Nanobody substitutions against a Spirosoma alpha/beta hydrolase

The target is an alpha/beta hydrolase family protein from Spirosoma, possibly a single domain of it: MNKAILCLLLLSVSLKTIGQDVIDNQYSVFRILTGQDTTTFIVVGNQDELKKRKPLLIFRQGSMPIPLFGRYQRGTAAIIFPFKVKDYLNQYHIVAIAKPGVALMADSATMARTVETRDPRFSSQKYLDHNYLDFYVNQTNQVINYLVKQPFVDKAKVAICGGSEGYPIAIKVAATNRKVTHLIGFSGLLEGRWQAQLRETRERANLGEYT

The starting nanobody, numbered sequentially rather than by an antibody scheme, is: EVQLVESGGGLVQPGGSLRLSCAASGRTSSLKQYAWFRQAPGQEREFVAGINLVTEIELYADSVRGRFTNSRDNSKNTLYLQMNSLRAEDTAVYYCAASRSPFTYILVVPRKYNYWGQGTLVTVSS

Predicted structure:
């Protein structure tokens, strides 16, 4: 009696989608319940891309409380990626995860008026209370655990990378989450040697170098 | 190291056009972003326009959006700023700056720029 009911109650507390949205037919925005918080993340691509079963590439941004999107001349662009997303979209569903207490979008005027992240308009108490390594590691793990269950994800390949202070997050996630299969070094992305760096990182991860 | 040299400034009437150039020389392969800043007398330096060479994203200050356009000649390591429909408030010294960072959001942050040109004066007056 009680074990079956308890299992149902535990499953009902598990991660689930509480919202999806589409921005400019180029980005899917997911909102999932993660404990008492909502985690927002994006998957890059138009709606046709989400009909394709592809591996994951998850990017973790650095320490600054930066929105995922900016509004530019004729639309919206994901400003968080330090690489040309279009070059990798054929191979991966590309993912970025928002930070708690950080607005999803900022226009260029708001960004142009701001010189430094010390401006209170870029930092909320919710962001400051959650701006530490193990929070982001746990958040990233919950997003991975959700995504590998989706029909558009080829869970045989789950790659993670990070920029600046995002790299320690990526390393710890890769070392502690068995669903992650690849860790990608940021410098390879930055220099346009994506394919060669991915192969080398995969070999190192397969040999246990990043555990 | 890296040198940035601006040119193309001058006197122009309201409604006119100018094309600024920023020639980059030296070890430019590490440069990921270029931006134009301007400083009018008695004003703080402000962001005008920028380009992330890695992501190909361009950002413009709202005061210039639709009037100014970045472009680049990769073969000459030269960044251009096409300035159309110029106004008196566009009068300033224009600076080119370059950064090794690939992150688009730093385009508007002057202290994130590793290299600066000497500036070129643009005067918009009747």
């Amino acid at each position: 009696m009680n074990k079956a009911i308890l299992c149902l109650l535990l499953l009902s507390v598990s991660l689930k989608t509480i919202g999806q949205d589409v921005i400019d037919n180029q980005y899917s925005v997911f909102r999932i319940l993660t404990g008492q918080d909502t985690t927002t993340f994006i998957v890059v691509g138009n709606q046709d891309e989400l009909k394709k079963r592809k591996p994951l590439l998850i990017f973790r941004q650095g320490s600054m409380p930066i929105p995922l999107f900016g509004r530019y001349q004729r639309g919206t662009a994901a400003i968080i990626f330090p690489f040309k997303v279009k070059d990798y979209l054929n191979q991966y569903h590309i993912v970025a995860i928002a930070k708690p207490g950080v607005a999803l979008m900022a226009d260029s005027a708001t960004m142009a008026r701001t010189v430094e992240t010390r401006d209170p308009r870029f930092s909320s108490q919710k962001y400051l209370d959650h701006n530490y390594l193990d929070f982001y590691v746990n958040q990233t793990n919950q997003v991975i655990n959700y995504l590998v269950k989706q029909p558009f994800v080829d869970k045989a390949k789950v790659a993670i990378c990070g920029g600046s202070e995002g790299y320690p997050i990526a390393i710890k996630v890769a070392a502690t989450n068995r669903k992650v299969t690849h860790l990608i070094g940021f410098s390879g992305l930055l220099e346009g040697r994506w394919q060669a760096q991915l192969r080398e990182t995969r070999e190192r991860a397969n040999l246990g170098e990043y555990t | 190291e890296v040198q940035l040299v601006e040119s193309g400034g001058g006197l122009v009437q309201p409604g006119g056009s100018l094309r600024l150039s920023c020639a980059a020389s030296g070890r430019t392969s590490s440069l990921k972003q270029y931006a134009w800043f301007r400083q009018a007398p008695g004003q703080e330096r402000e962001f005008v326009a920028g380009i992330n060479l890695v992501t190909e994203i361009e950002l413009y200050a709202d005061s210039v959006r639709g009037r100014f356009t970045n472009s680049r000649d990769n073969s000459k390591n030269t960044l251009y700023l096409q300035m159309n429909s110029l106004r008196a408030e566009d009068t300033a010294v224009y600076y080119c700056a370059a950064s090794r960072s690939p992150f688009t959001y730093i385009l508007v942050v002057p202290r994130k720029y590793n290299y600066w040109g000497q500036g070129t004066l643009v005067t918009v007056s009747s």

All structures here are predicted, and each statement about binding comes from scoring those predictions, not from measurement.

Trial 1. F103→S scores about level with the starting design. In the binder's CDR3, F103 rests against target P82, G163 and F186, whereas the small, polar serine finds no lasting partner. New contacts elsewhere, including binder R65 with target Y72, may offset the loss, or the ring may contribute less than its position suggests. The starting design remains the running best.

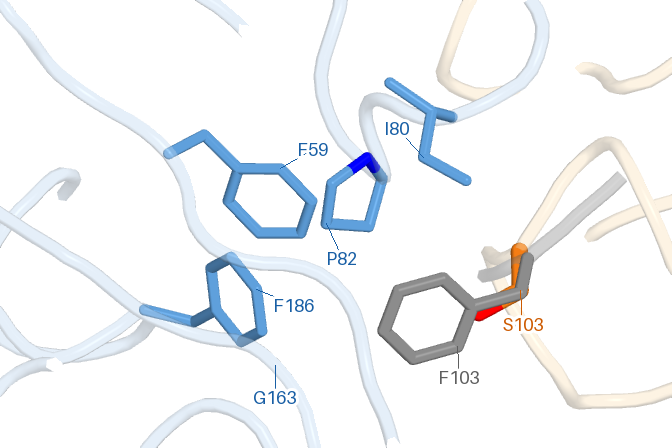
F103→S near target P82, G163 and F186, with the old side chain in gray, the new one in orange and target residues in blue. Throughout, dashed lines are the polar contacts of just the one model drawn; a bond that most other predictions lack is treated as absent in the text.

Trial 2. T104→I is expected to make little difference. Both side chains lie against I79 in a target loop, so trading this CDR3 hydroxyl for more hydrocarbon brings no new partner. Binder R65 gains a hydrogen bond to the backbone of target Y72, while binder T55 slips off target P82. Threonine stays.

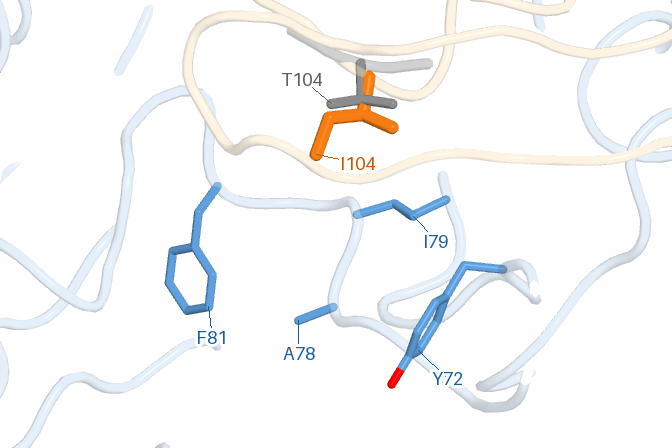
T104→I beside target A78, I79 and F81.

Trial 3. F103→Y is computed to be roughly neutral and is not kept. Tyrosine preserves the contact with target P82 but gives up G163 and F186, and its hydroxyl makes no hydrogen bond to the target. As with serine, the model seems to tolerate losing part of what phenylalanine touches.

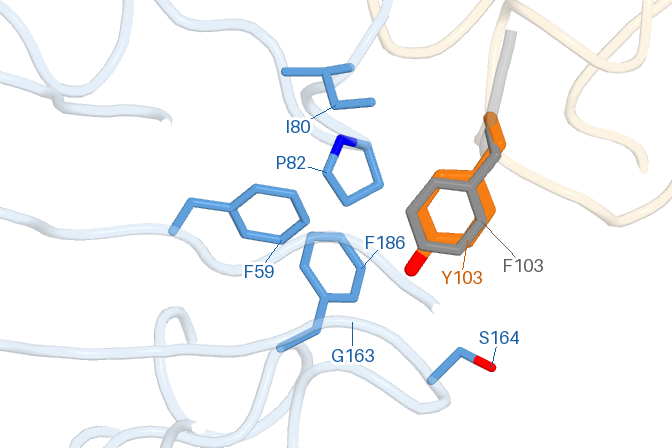
F103→Y among target P82, G163, S164 and F186.

Trial 4. I106→S + N114→D leaves predicted binding essentially unchanged. Neither CDR3 position touches the target consistently, before or after, which probably explains why added polarity and charge matter so little. A hydrogen bond appears between the binder's G66 backbone and target Q73, but the pair is not carried forward.

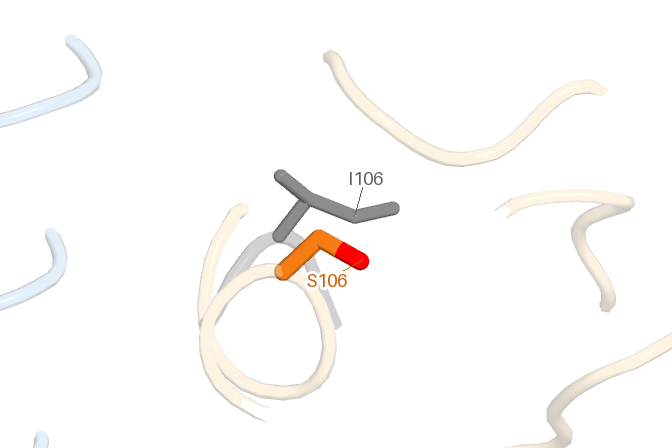
I106→S, with no target residue near enough to be drawn.

Trial 5. With F103→R, the binder is about as likely to bind as before, by the model. Arginine only grazes target S164, abandoning the ring's contacts, while binder Y60 and R65 settle against target Y72. Small, aromatic and charged replacements all score alike here, suggesting a permissive position. The starting design is still the running best.

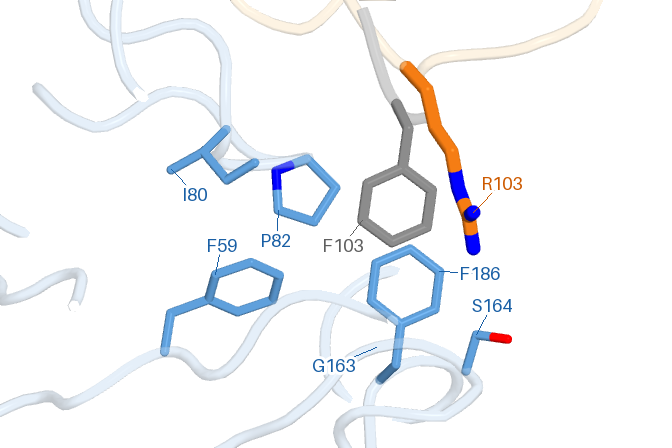
F103→R near target P82, G163, S164 and F186.

Trial 6. V108→Y is expected to enhance affinity. The binder's CDR3 valine touches M111 and A112 in a target helix. Tyrosine keeps M111, lets go of A112 and extends to A106 and S108 in the neighboring loop, and the binder's G66 backbone bonds to target Q73. That bond also appears in neutral trials, so the likelier explanation is that the broad ring covers surface valine cannot reach. This design becomes the running best.

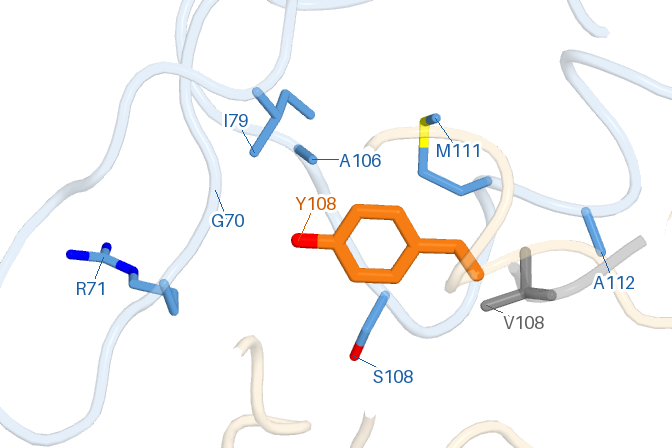
V108→Y with target A106, S108, M111 and A112.

Trial 7. P102→K + T104→W scores far below the running best. The binder's P102 sits against target P82 and F186, but lysine holds neither, and neighboring F103 also loses target P82. Tryptophan stays on target I79 and adds a hydrogen bond to its backbone. Replacing a rigid, nonpolar proline with a flexible, charged residue could unsettle CDR3, as could the tryptophan's bulk. The trial cannot separate these effects, and both substitutions are dropped.

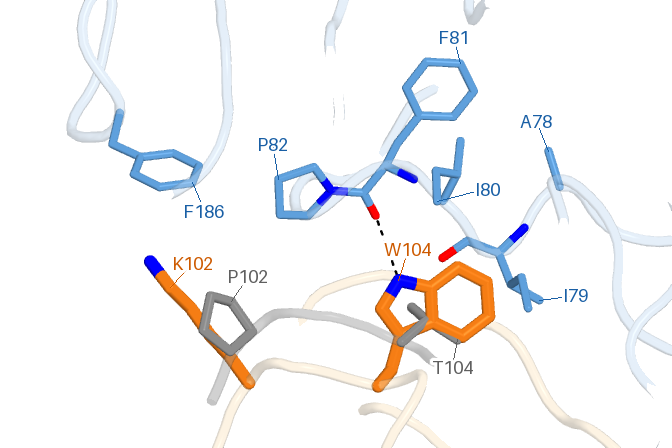
P102→K + T104→W near target I79, F81, P82 and F186.

Trial 8. Y105→F + R111→K is expected neither to help nor to hurt appreciably. In the running best, binder Y105 touches target I66, and phenylalanine adds M64 and V115, a nonpolar patch well suited to a ring. Meanwhile, binder R111 loses its salt bridge with target E116, which lysine merely brushes. Each change may be harmless, or a gain may cancel a loss. Neither is kept.

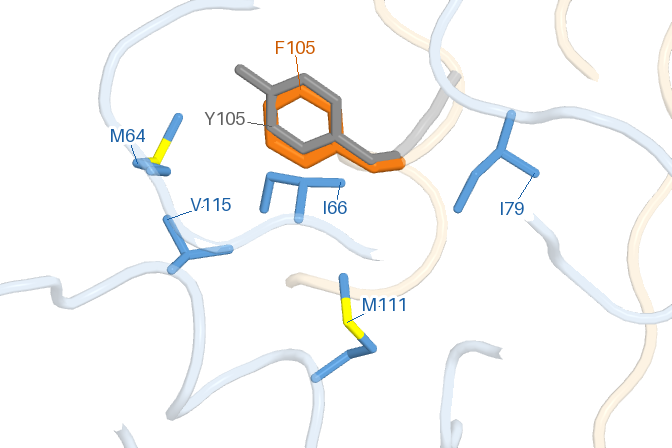
Y105→F beside target M64, I66 and V115.

Trial 9. L59→Y + Y105→N is computed to be strongly unfavorable. The binder's CDR2 leucine lies across target G70, R71 and I79, of which tyrosine retains only I79, and the backbone hydrogen bond between binder Y60 and target R71 disappears. Asparagine leaves target I66, touching M64 and hydrogen bonding to E165 instead. Crowding at the target strand and loss of the CDR3 ring are both plausible causes, and the pair is discarded.

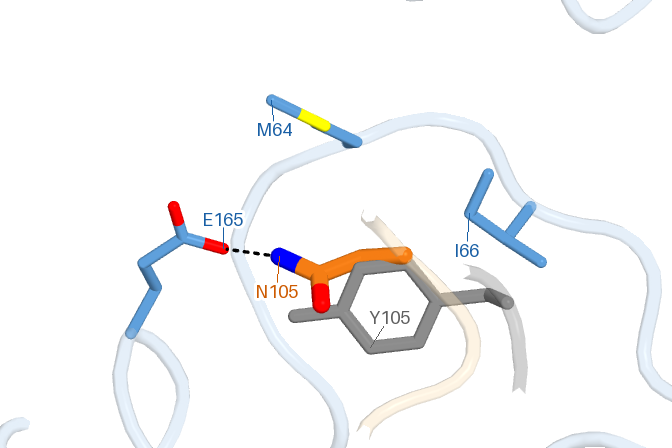
Y105→N near target M64, I66 and E165, with the old binder superimposed on the new pose.

Trial 10. Y105→L is expected to hurt. Leucine touches target I66 just as tyrosine does, so the contacts alone do not explain the decline. Together with the tolerated phenylalanine variant, the result suggests that a flat aromatic ring fits here better than a branched aliphatic chain. Tyrosine stays.

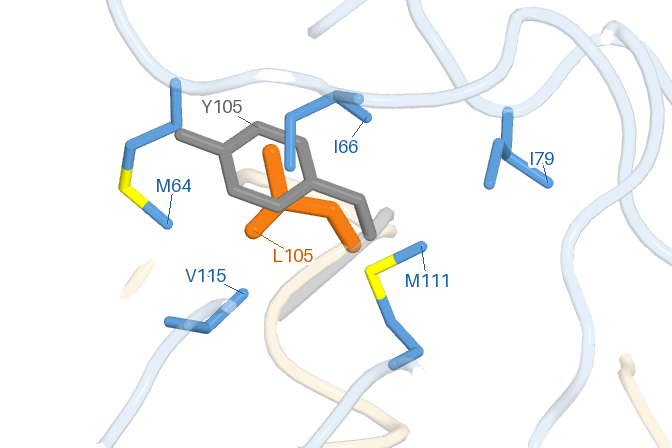
Y105→L near target M64, I66 and V115.

Trial 11. I57→R + L59→N makes the nanobody much less likely to bind, by the model. In the running best, these CDR2 residues cover target A77 and target G70, R71 and I79, respectively. After the change, the model cannot place the binder reliably, so there are no new contacts to interpret. Charged and polar groups are probably poor replacements on this largely nonpolar surface, though either substitution could be responsible. Both are dropped.

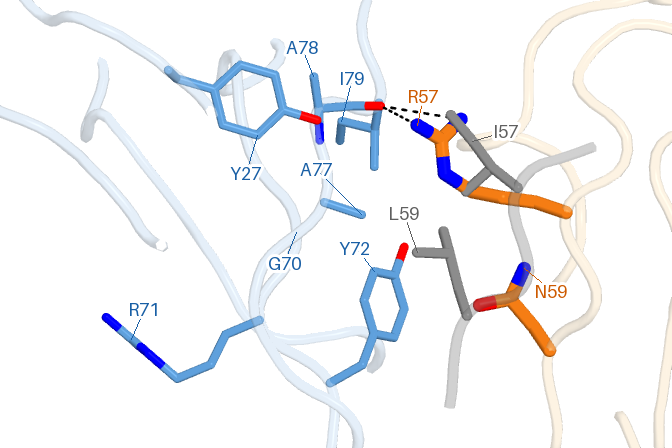
I57→R + L59→N with target G70, R71, A77 and I79.

Trial 12. T55→W scores below the running best and is set aside. The binder's CDR2 threonine meets target P82 and F83, and tryptophan keeps both while reaching K84 and L190. Binder P102, however, loses target P82. That loss also occurs in the neutral eighth trial, so it is an incomplete explanation. The large ring may simply fit awkwardly, a reminder that touching more residues need not improve a design.

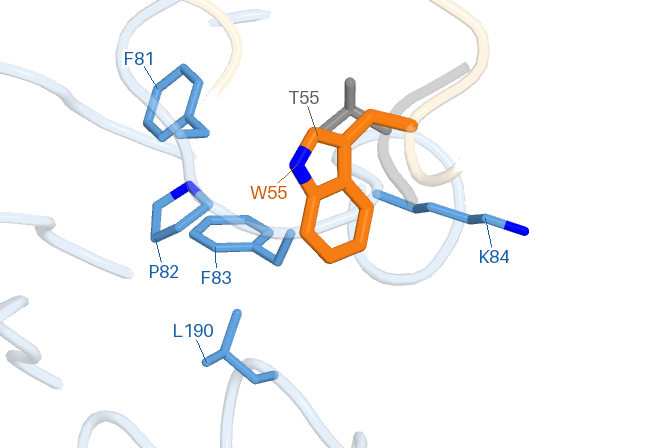
T55→W beside target P82, F83, K84 and L190.

Trial 13. I57→V + L59→I is computed to be favorable. Valine only lightly touches target A77, A78 and I79, and isoleucine keeps G70 while releasing R71 and I79. Around them, binder E58 meets target Y72, binder T69 hydrogen bonds to target Q73, and binder Y105 reaches target V115. Compact, beta-branched side chains may let CDR2 sit more comfortably against the target's strands, although neither substitution can be credited alone. Both enter the running best.

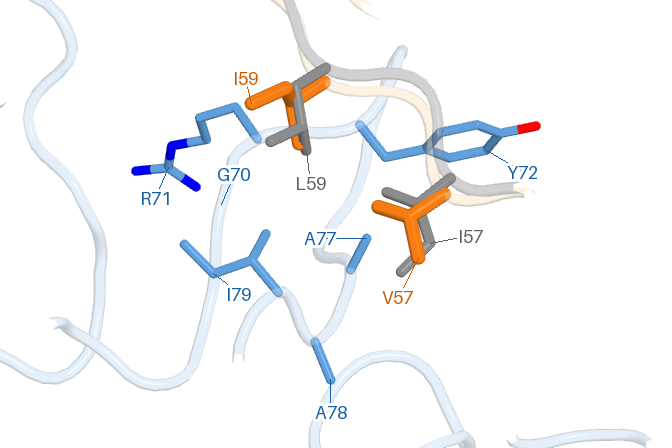
I57→V + L59→I against target G70, R71, A77, A78 and I79.

Trial 14. V109→R + R111→T is expected to reduce affinity. The binder's V109 lies against V115 and E116 on the target helix, and its R111 also engages E116. The new arginine shifts to target A112 and bonds to the backbone of M111 and R113, while threonine only skims target T114. Binder Y105 loses target V115 too. The new hydrogen bonds apparently fail to make up for leaving V115 and E116, and the pair is not kept.

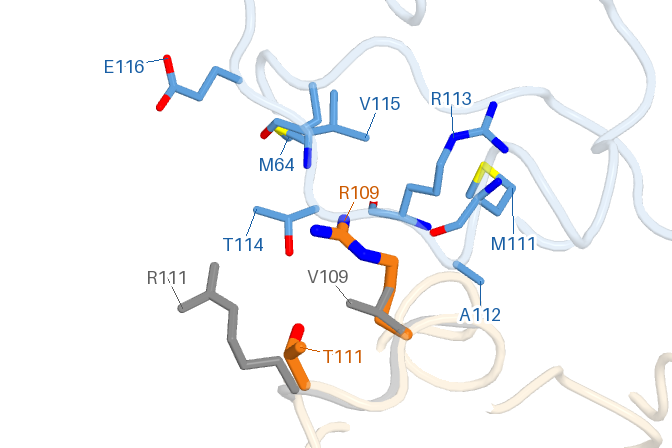
V109→R + R111→T along target M111, A112, R113, T114, V115 and E116.

Trial 15. Y105→K scores far below the running best. Binder Y105 now spans target M64, I66 and V115, whereas lysine reaches only I66. A flexible chain with a charged tip is probably a poor cover for this nonpolar patch. Of the replacements tried here, only the aromatic one appears in a design that holds its level, and tyrosine is retained.

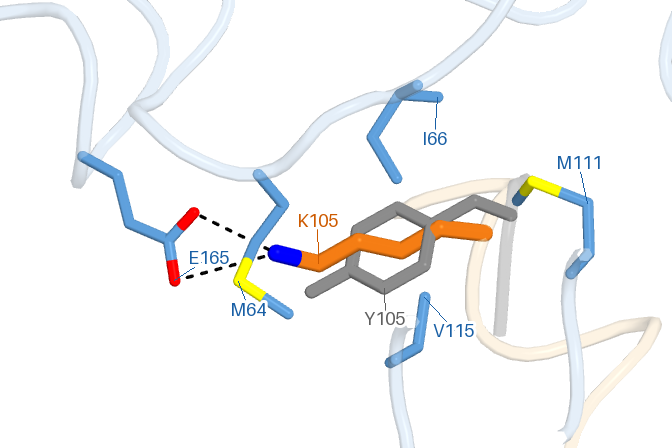
Y105→K near target M64, I66, V115 and E165.

Trial 16. Y113→M is expected to help. Neither side chain at this CDR3 position makes a persistent contact with the target, and the only gain is binder F103 touching target G163. The contacts do not really account for the result, though an indirect effect on loop shape is possible. The substitution joins the running best.

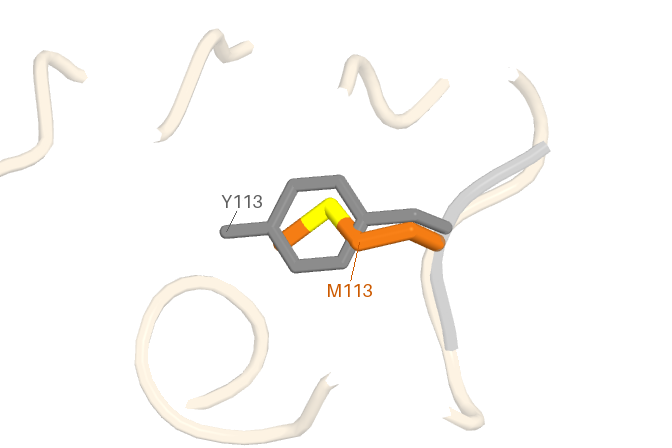
Y113→M, with no target residue close enough to be shown.

The best design overall carries I57→V + L59→I + V108→Y + Y113→M. It scores far above the starting nanobody, and its interface is predicted with confidence. Its sequence is: EVQLVESGGGLVQPGGSLRLSCAASGRTSSLKQYAWFRQAPGQEREFVAGINLVTEVEIYADSVRGRFTNSRDNSKNTLYLQMNSLRAEDTAVYYCAASRSPFTYILYVPRKMNYWGQGTLVTVSS

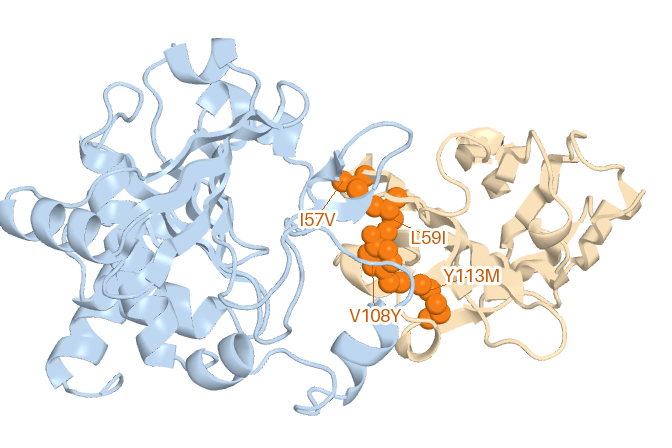
The final complex, with the target in pale blue, the binder in pale orange and side chains that differ from the start as orange spheres.

Against this target, the predictions favor an aromatic ring at binder position 105, over the nonpolar patch around target I66 and V115, and tyrosine at 108, reaching target A106, S108 and M111. In CDR2 they favor compact hydrophobic residues at 57 and 59, and threonine over tryptophan at 55. They also support keeping binder P102, T104, V109 and R111, although the evidence against changing them comes from paired substitutions. Methionine at 113 is favored for reasons that remain unclear, while 103, 106 and 114 appear tolerant.

The final model also has salt bridges from binder E56, D62 and R111 to target K84, R71 and E116, respectively. Framework residues Y60, R65, G66, F68 and T69 hydrogen bond to the target's R71 to Q73 segment, though no trial substitutes them. The predictions argue against nonaromatic residues at binder position 105, tryptophan at 55, a charged and polar pair at 57 and 59, and giving up the hold on target V115 and E116.